Student: What surface of the target does this binder cover?

Tutor: A mostly helical patch on an SCP2 domain-containing protein from Candidatus Lokiarchaeota, where hydrophobic side chains lie among lysines and an arginine. The structures and changes in binding we discuss are all computed, with no measurement to confirm them.

Student: The target sequence is: MSENKLGKVKEGTYPEGVFNLYNPLNSNDKFKEKFAKESFKILLNPKDGEYAALITVDKGTVSVQGIENKDKKDLTDEKLGWDGMMKTTIALFDEIGEGKLSQSDIIKKVVARKIKMKAPKFLMKLDEMAAFLKSD

The starting minibinder, our first reference, is: SSSLSKSEREEEAKKIIKILELEFREYLKAVKKSGSNFKELVSEIKDAYIAVREFVEELAKSENENFEVQVLNIVKIFEDIEKQ

In silico complex, binder last:
């Protein structure tokens, strides 16, 4: 089998963790049905990380690409085509991914400018996607 | 049903957004009054307002039985700030 093209991420970097988190959705039939007509990109930008994670959701498929975090002009929506973005620390991204923060907690941190957020509509879609990762 | 309709949620969201706008205006005034009128800080506060406003607008669009609770939690953020 050829290499998995859905995870274009460097080992040991933040985007690898993001890919490992979401890749199971690619085998989840309920997710693929729900998101079959969706197409959007989200940038998760860890300000203390060497790489940002560009998540692409397209026709029920999720891919993640690592983007070097060297120059902020390389991370714009014009360059990368993202529809929504979140910028914060890796530690805070990890707390969010582990479900340790409520939506109210996240909004409190946006007001406090500890989290930068653009186009919450698409970030709420990530939350919807995460619901499919919980097996029962 | 026991929850608000989409039209009712959107109307309530408009009321909440007006409250949020006033709170963010007071936030900006406090920054300017302190003599800290940096373009970057003002821009960050405006970006925060836009993000929160858009979040409330999206909550109103969804079939969300928790809408009223979620909106109340957002308002409480500013009540907590005012107590400090």
């Amino acid at each position: 089998m050829s290499e998995n093209k859905l995870g274009k991420v460097k080992e040991g970097t933040y985007p690898e963790g993001v890919f490992n988190l979401y890749n199971p959705l690619n085998s989840n039939d309920k997710f693929k049905e729900k998101f079959a007509k969706e197409s959007f990109k989200i940038l998760l930008n860890p300000k203390d990380g060497e790489y940002a994670a560009l998540i692409t959701v397209d026709k029920g498929t999720v891919s993640v690409q690592g983007i070097e975090n060297k120059d902020k002009k390389d991370l714009t929506d014009e360059k990368l085509g993202w529809d929504g973005m979140m910028k914060t620390t890796i530690a805070l991204f990890d707390e969010i991914g582990e479900g340790k923060l409520s939506q109210s907690d996240i909004i409190k941190k946006v007001v406090a400018r500890k989290i930068k957020m653009k186009a919450p509509k698409f970030l709420m879609k990530l939350d919807e996607m995460a619901a499919f990762l919980k097996s029962d | 049903s026991s929850s608000l309709s989409k039209s009712e949620r959107e109307e309530e969201a408009k009321k909440i957004i007006k409250i949020l706008e006033l709170e963010f205006r007071e936030y900006l005034k406090a920054v300017k009054k302190s003599g800290s009128n940096f373009k970057e800080l003002v821009s960050e506060i405006k970006d925060a307002y836009i993000a929160v406003r858009e979040f409330v607008e999206e909550l109103a669009k969804s079939e969300n039985e928790n809408f009223e609770v979620q909106v109340l939690n957002i308002v409480k953020i500013f009540e907590d700030i005012e107590k400090q």

Tutor: The binder has 84 residues, so any residue numbered above 100 here is the target's.

Student: What is your verdict on L41→R, E58→M and I77→M: a help, a hindrance, or neither?

Tutor: A large predicted hindrance. In the reference, L41 on helix 2 rests against target R113 and E58 against K121 and M124, while I77 on helix 3 meets I107, K108 and V111. The variant cannot be placed reliably. Arginine may repel R113, but no mutation is isolated.

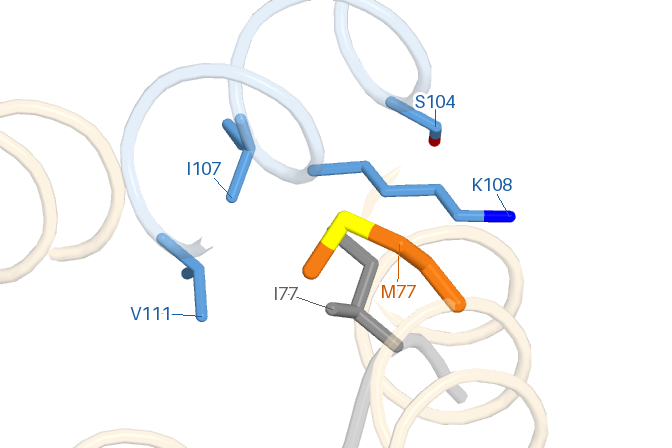
I77→M beside target I107, K108 and V111, with the old side chain gray, the new one orange and target residues blue. Each close-up shows one of several predicted models, with close polar atoms joined by dashes; the text goes by what most predictions agree on, which may be fewer bonds.

Student: Is F55→K with L59→W neutral for binding?

Tutor: No, it is predicted to be very detrimental. F55 on helix 2 nestles among Q103, I107, P120 and M124, whereas lysine keeps no lasting contact. The binder sits differently, and W59, replacing a marginal leucine, hydrogen-bonds to Q103 and touches S104 and I107. A charge probably suits that largely nonpolar site poorly.

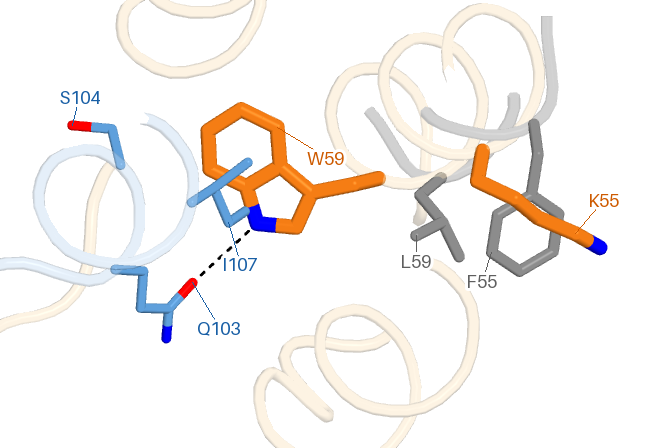
F55→K and L59→W near target Q103, S104 and I107, with the old binder laid onto the new pose.

Student: Do F24→G, Y27→D and A51→V impair binding?

Tutor: Yes, modelled binding is impaired. On helix 1, glycine loses F24's contact with V111, and aspartate trades Y27's hydrogen bonds to R113 and the V111 backbone for a salt bridge to R113. V51 adds V110 and P120 to alanine's M117 contact. The binder shifts, engaging E12, I16 and I19 while D47, Q70 and I77 lose contacts. The two lost rings may help set its position.

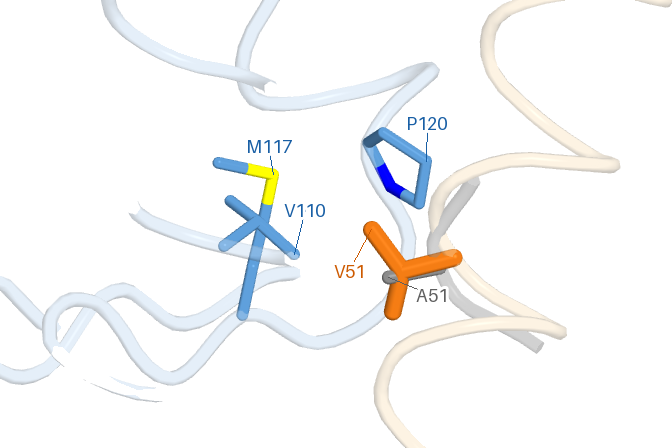
A51→V beside target V110, M117 and P120.

Student: Would you call F55→M, E58→Y and I81→Y a help, a hindrance, or neither?

Tutor: A severe hindrance, as computed. They alter the ring beside I107, the glutamate against K121 and M124, and a loop residue touching V111. No dependable arrangement emerges, so the new contacts and the culprit are unknown.

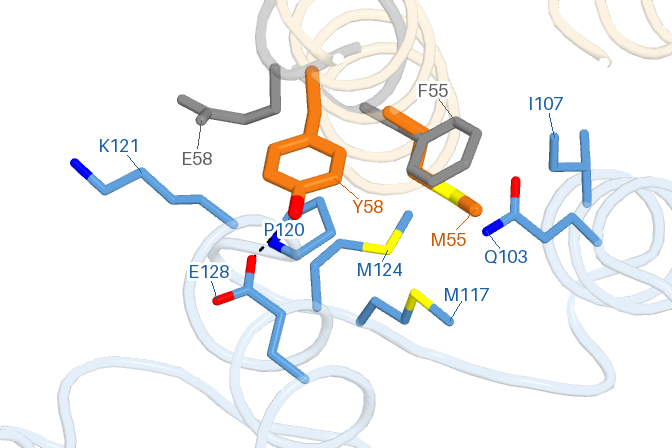
F55→M and E58→Y near target I107, P120, K121 and M124.

Student: Is I45→L with D47→P a neutral change?

Tutor: No, it is expected to be highly detrimental. I45 only grazes R113, while D47 forms a salt bridge with K116. The variant's placement is uncertain. Proline lacks the backbone hydrogen that helices use for bonding, so it may distort helix 2.

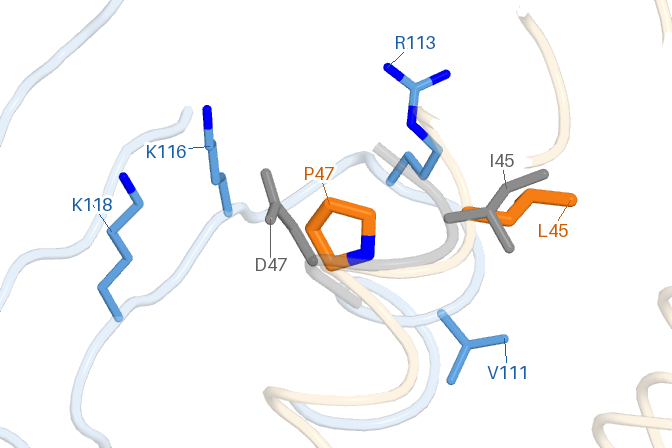
I45→L and D47→P near target R113 and K116.

Student: Does L41→H with E54→S weaken binding?

Tutor: Yes, greatly, in the prediction. These helix 2 positions originally lean on R113 and P120, respectively, and the variant finds no convincing fit. Serine may be too short to reach P120, and histidine too polar to replace leucine, but their effects cannot be separated.

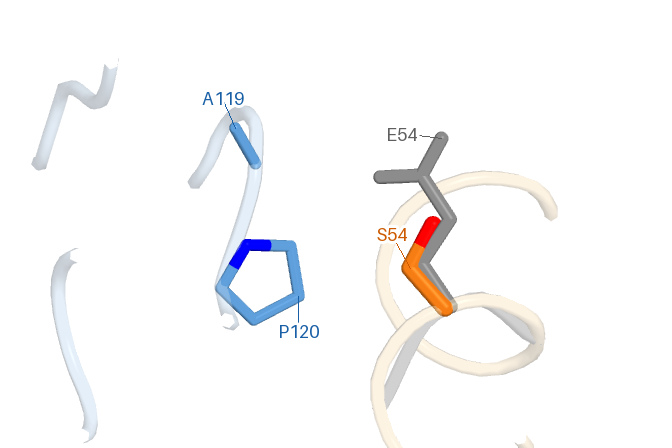
E54→S beside target A119 and P120.

Student: Do E44→A, F55→D and E58→I help, hinder, or do neither?

Tutor: They hinder predicted binding badly. Alanine cannot keep E44's salt bridge with R113, aspartate puts a charge where F55 meets nonpolar residues, and isoleucine removes an acid beside K121. Each could matter, but the modelled complex is too uncertain to say.

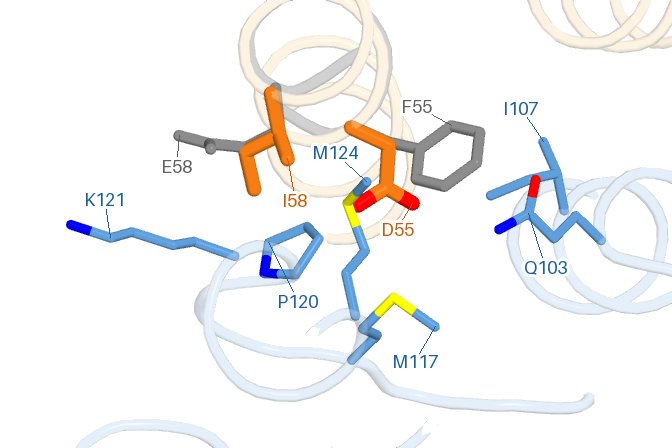
F55→D and E58→I near target I107, P120, K121 and M124, with the variant laid onto the reference pose.

Student: Is I19→F with A51→V neutral as far as binding goes?

Tutor: No, it is predicted to be beneficial, and this variant becomes the reference. Position 19 on helix 1 makes no stable target contact before or after. On helix 2, A51 touches only M117, whereas valine also reaches V110 and P120. Elsewhere N73 meets S104, and D47's salt bridge goes. Fuller hydrophobic packing is a plausible explanation, though F19 could contribute indirectly.

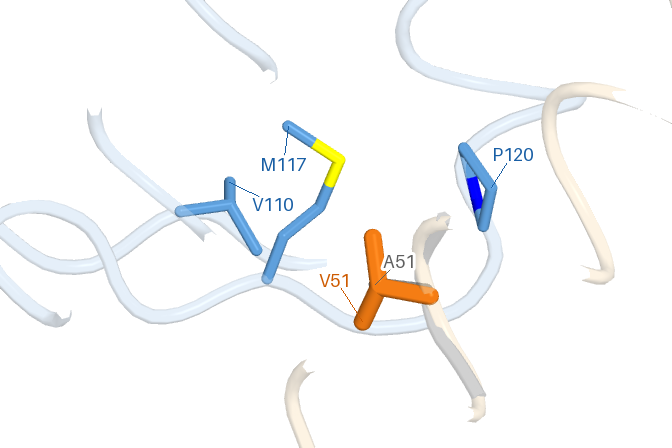
A51→V among target V110, M117 and P120.

Student: Do V51→T, I77→L and D80→A impair binding?

Tutor: Yes, computed binding suffers greatly. Threonine keeps V110 and M117 and hydrogen-bonds to the M117 backbone, but loses P120. Leucine keeps K108 and V111 but loses I107, and alanine removes loop residue D80's salt bridge to K108. The new hydrogen bond apparently cannot offset those losses.

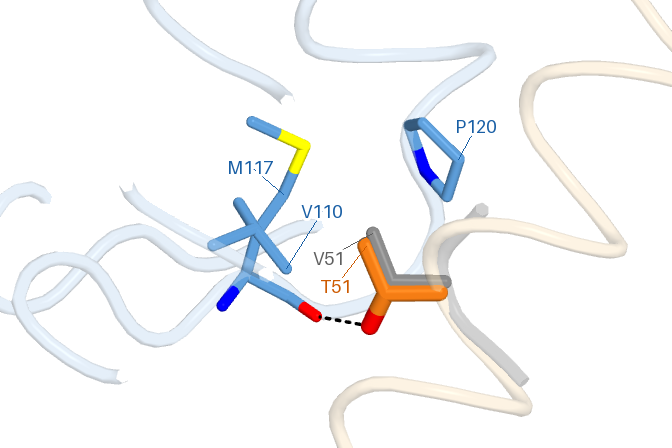
V51→T beside target V110, M117 and P120.

Student: How about I77→Y with D80→L: help, hindrance, or neither?

Tutor: A predicted hindrance. Again position 77 loses I107 and position 80 its salt bridge. Y27's hydrogen bond to V111 also goes, although Q70 gains bonds to S104. Isoleucine's shape may fit best, but both this variant and the previous one also remove D80.

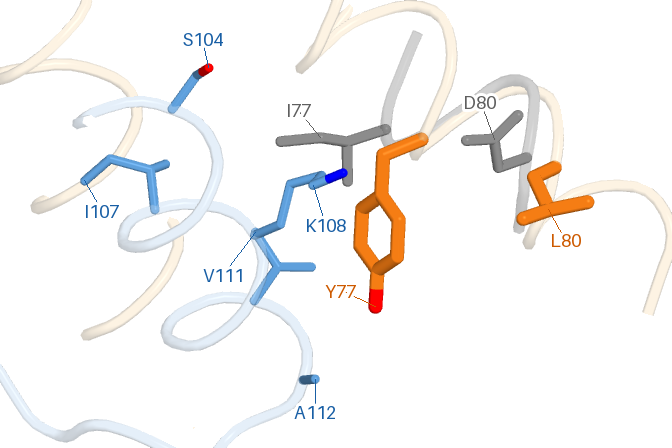
I77→Y and D80→L near target I107, K108 and V111.

Student: Is V52→E with E54→Q neutral?

Tutor: No, it is modelled as strongly detrimental. On helix 2, V52 lies against I107 and E54 against P120. The variant has no trustworthy placement, though burying a charge against I107 would probably be costly.

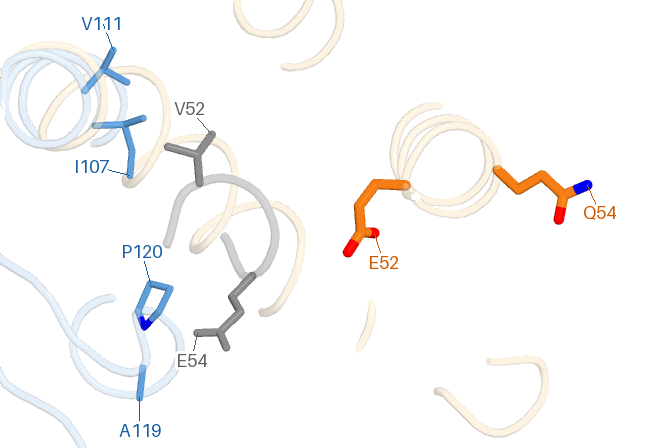
V52→E and E54→Q near target I107 and P120, with the variant laid onto the reference pose.

Student: Do L41→I, F55→Y and I81→G harm binding?

Tutor: No, they improve predicted binding, and all three enter the reference. Tyrosine keeps phenylalanine's packing against Q103, I107, P120 and M124 and adds a hydrogen bond to Q103, which loses its bond to Q70. I74 now reaches I107. I41 touches R113 less than leucine does, and glycine gives up a faint V111 contact. A ring with a polar tip seems well matched here, but the credit belongs to the set.

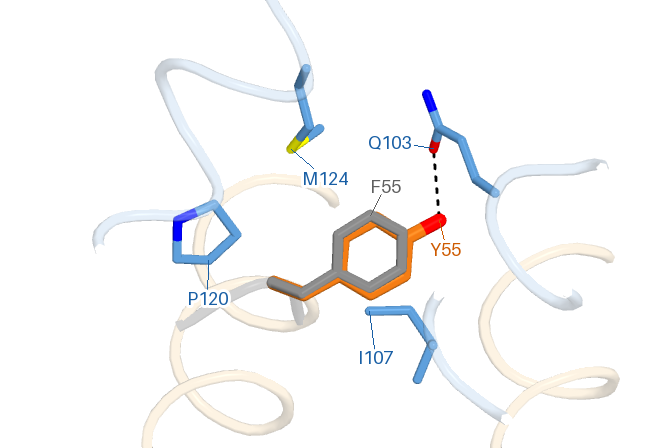
F55→Y among target Q103, I107, P120 and M124.

Student: What is your verdict on S2→K with K15→D?

Tutor: Neither help nor hindrance, really, by prediction, so the reference stays. Position 2 in the opening loop and position 15 on helix 1 have no persistent target contact in either form.

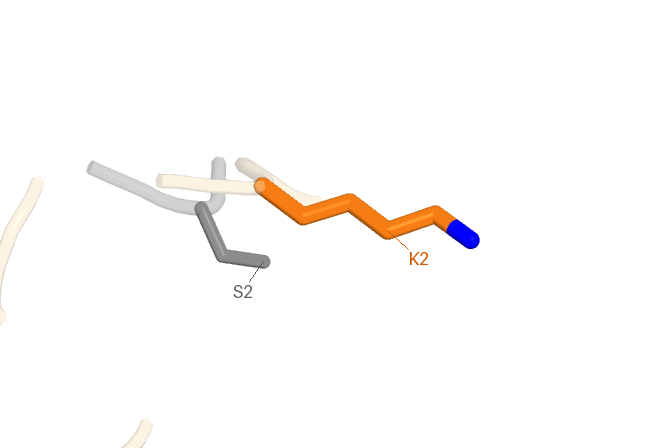
S2→K, with no target residue near enough to draw.

Student: Are K15→D, I16→L and E23→Q neutral together?

Tutor: No, they are computed to be very detrimental. None of these helix 1 positions holds the target before or after, so their own contacts do not explain it. Yet F24 loses V111 and I74 loses I107, which might reflect altered packing within the binder.

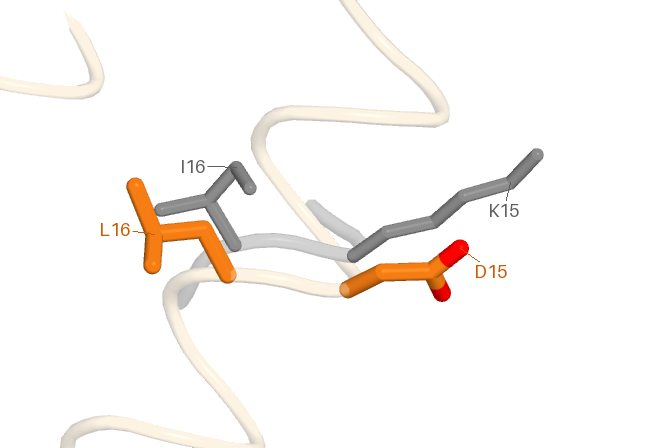
I16→L and K15→D, with no target residue near enough to draw.

Student: Do Y55→L, F78→Y and E82→P impair binding?

Tutor: Yes, expected binding falls sharply. Of tyrosine's partners, leucine retains only I107. Position 78 on helix 3 still touches V111, but proline removes loop residue E82's salt bridge with K108. F24 and Y27 both lose V111, while N73 and I77 gain interactions with S104. Being hydrophobic may not be enough at position 55.

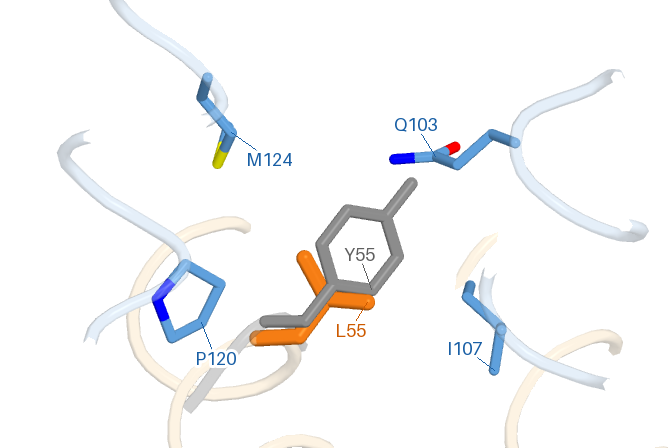
Y55→L beside target Q103, I107, P120 and M124.

Student: Is E23→Q with E68→K a help, a hindrance, or neither?

Tutor: Neither, as modelled, and the reference stands. These positions on helices 1 and 3 make no regular target contact either way, though N73 loses S104. Since E23→Q and K15→D each appear in a neutral variant, I16→L becomes the suspect in their earlier combination, without being proven responsible.

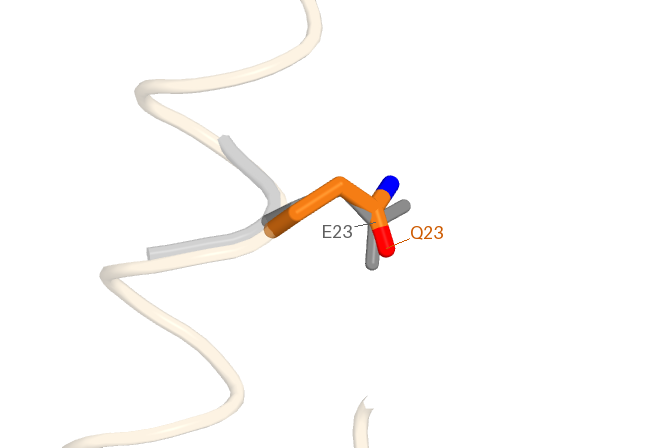
E23→Q, with no target residue near enough to draw.

Student: Which design comes out best overall?

Tutor: The one carrying I19→F, L41→I, A51→V, F55→Y and I81→G. It is predicted to bind far better than the start, with a confidently modelled interface.

Its sequence is: SSSLSKSEREEEAKKIIKFLELEFREYLKAVKKSGSNFKEIVSEIKDAYIVVREYVEELAKSENENFEVQVLNIVKIFEDGEKQ

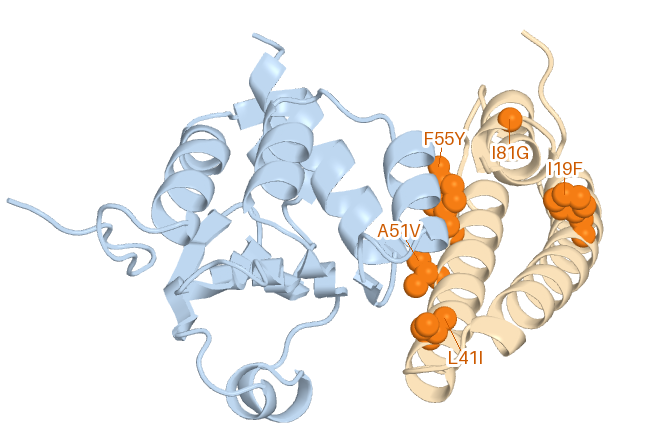
The final complex, with the target pale blue, the binder pale orange and side chains that differ from the start as orange spheres.

Student: So what does this target want from a binder?

Tutor: The predictions favor a hydrophobic center on helix 2: A48 against target V110, valine at 51 spanning V110, M117 and P120, and V52 against I107. At 55 they favor an aromatic ring, with tyrosine also bonding to Q103. From helix 3, I74 and I77 cover I107, while I77 and F78 join F24 and Y27 of helix 1 around V111.

At the rim, they favor acids facing the target's basic residues: E44 at R113, E58 by K121, and D80 or E82 at K108. Because mutations come in groups, single-position lessons remain inferences. Still, the predictions argue against charges at 52 or 55, losing the rings at 24, 27 or 55, replacing I77, and putting proline in helix 2.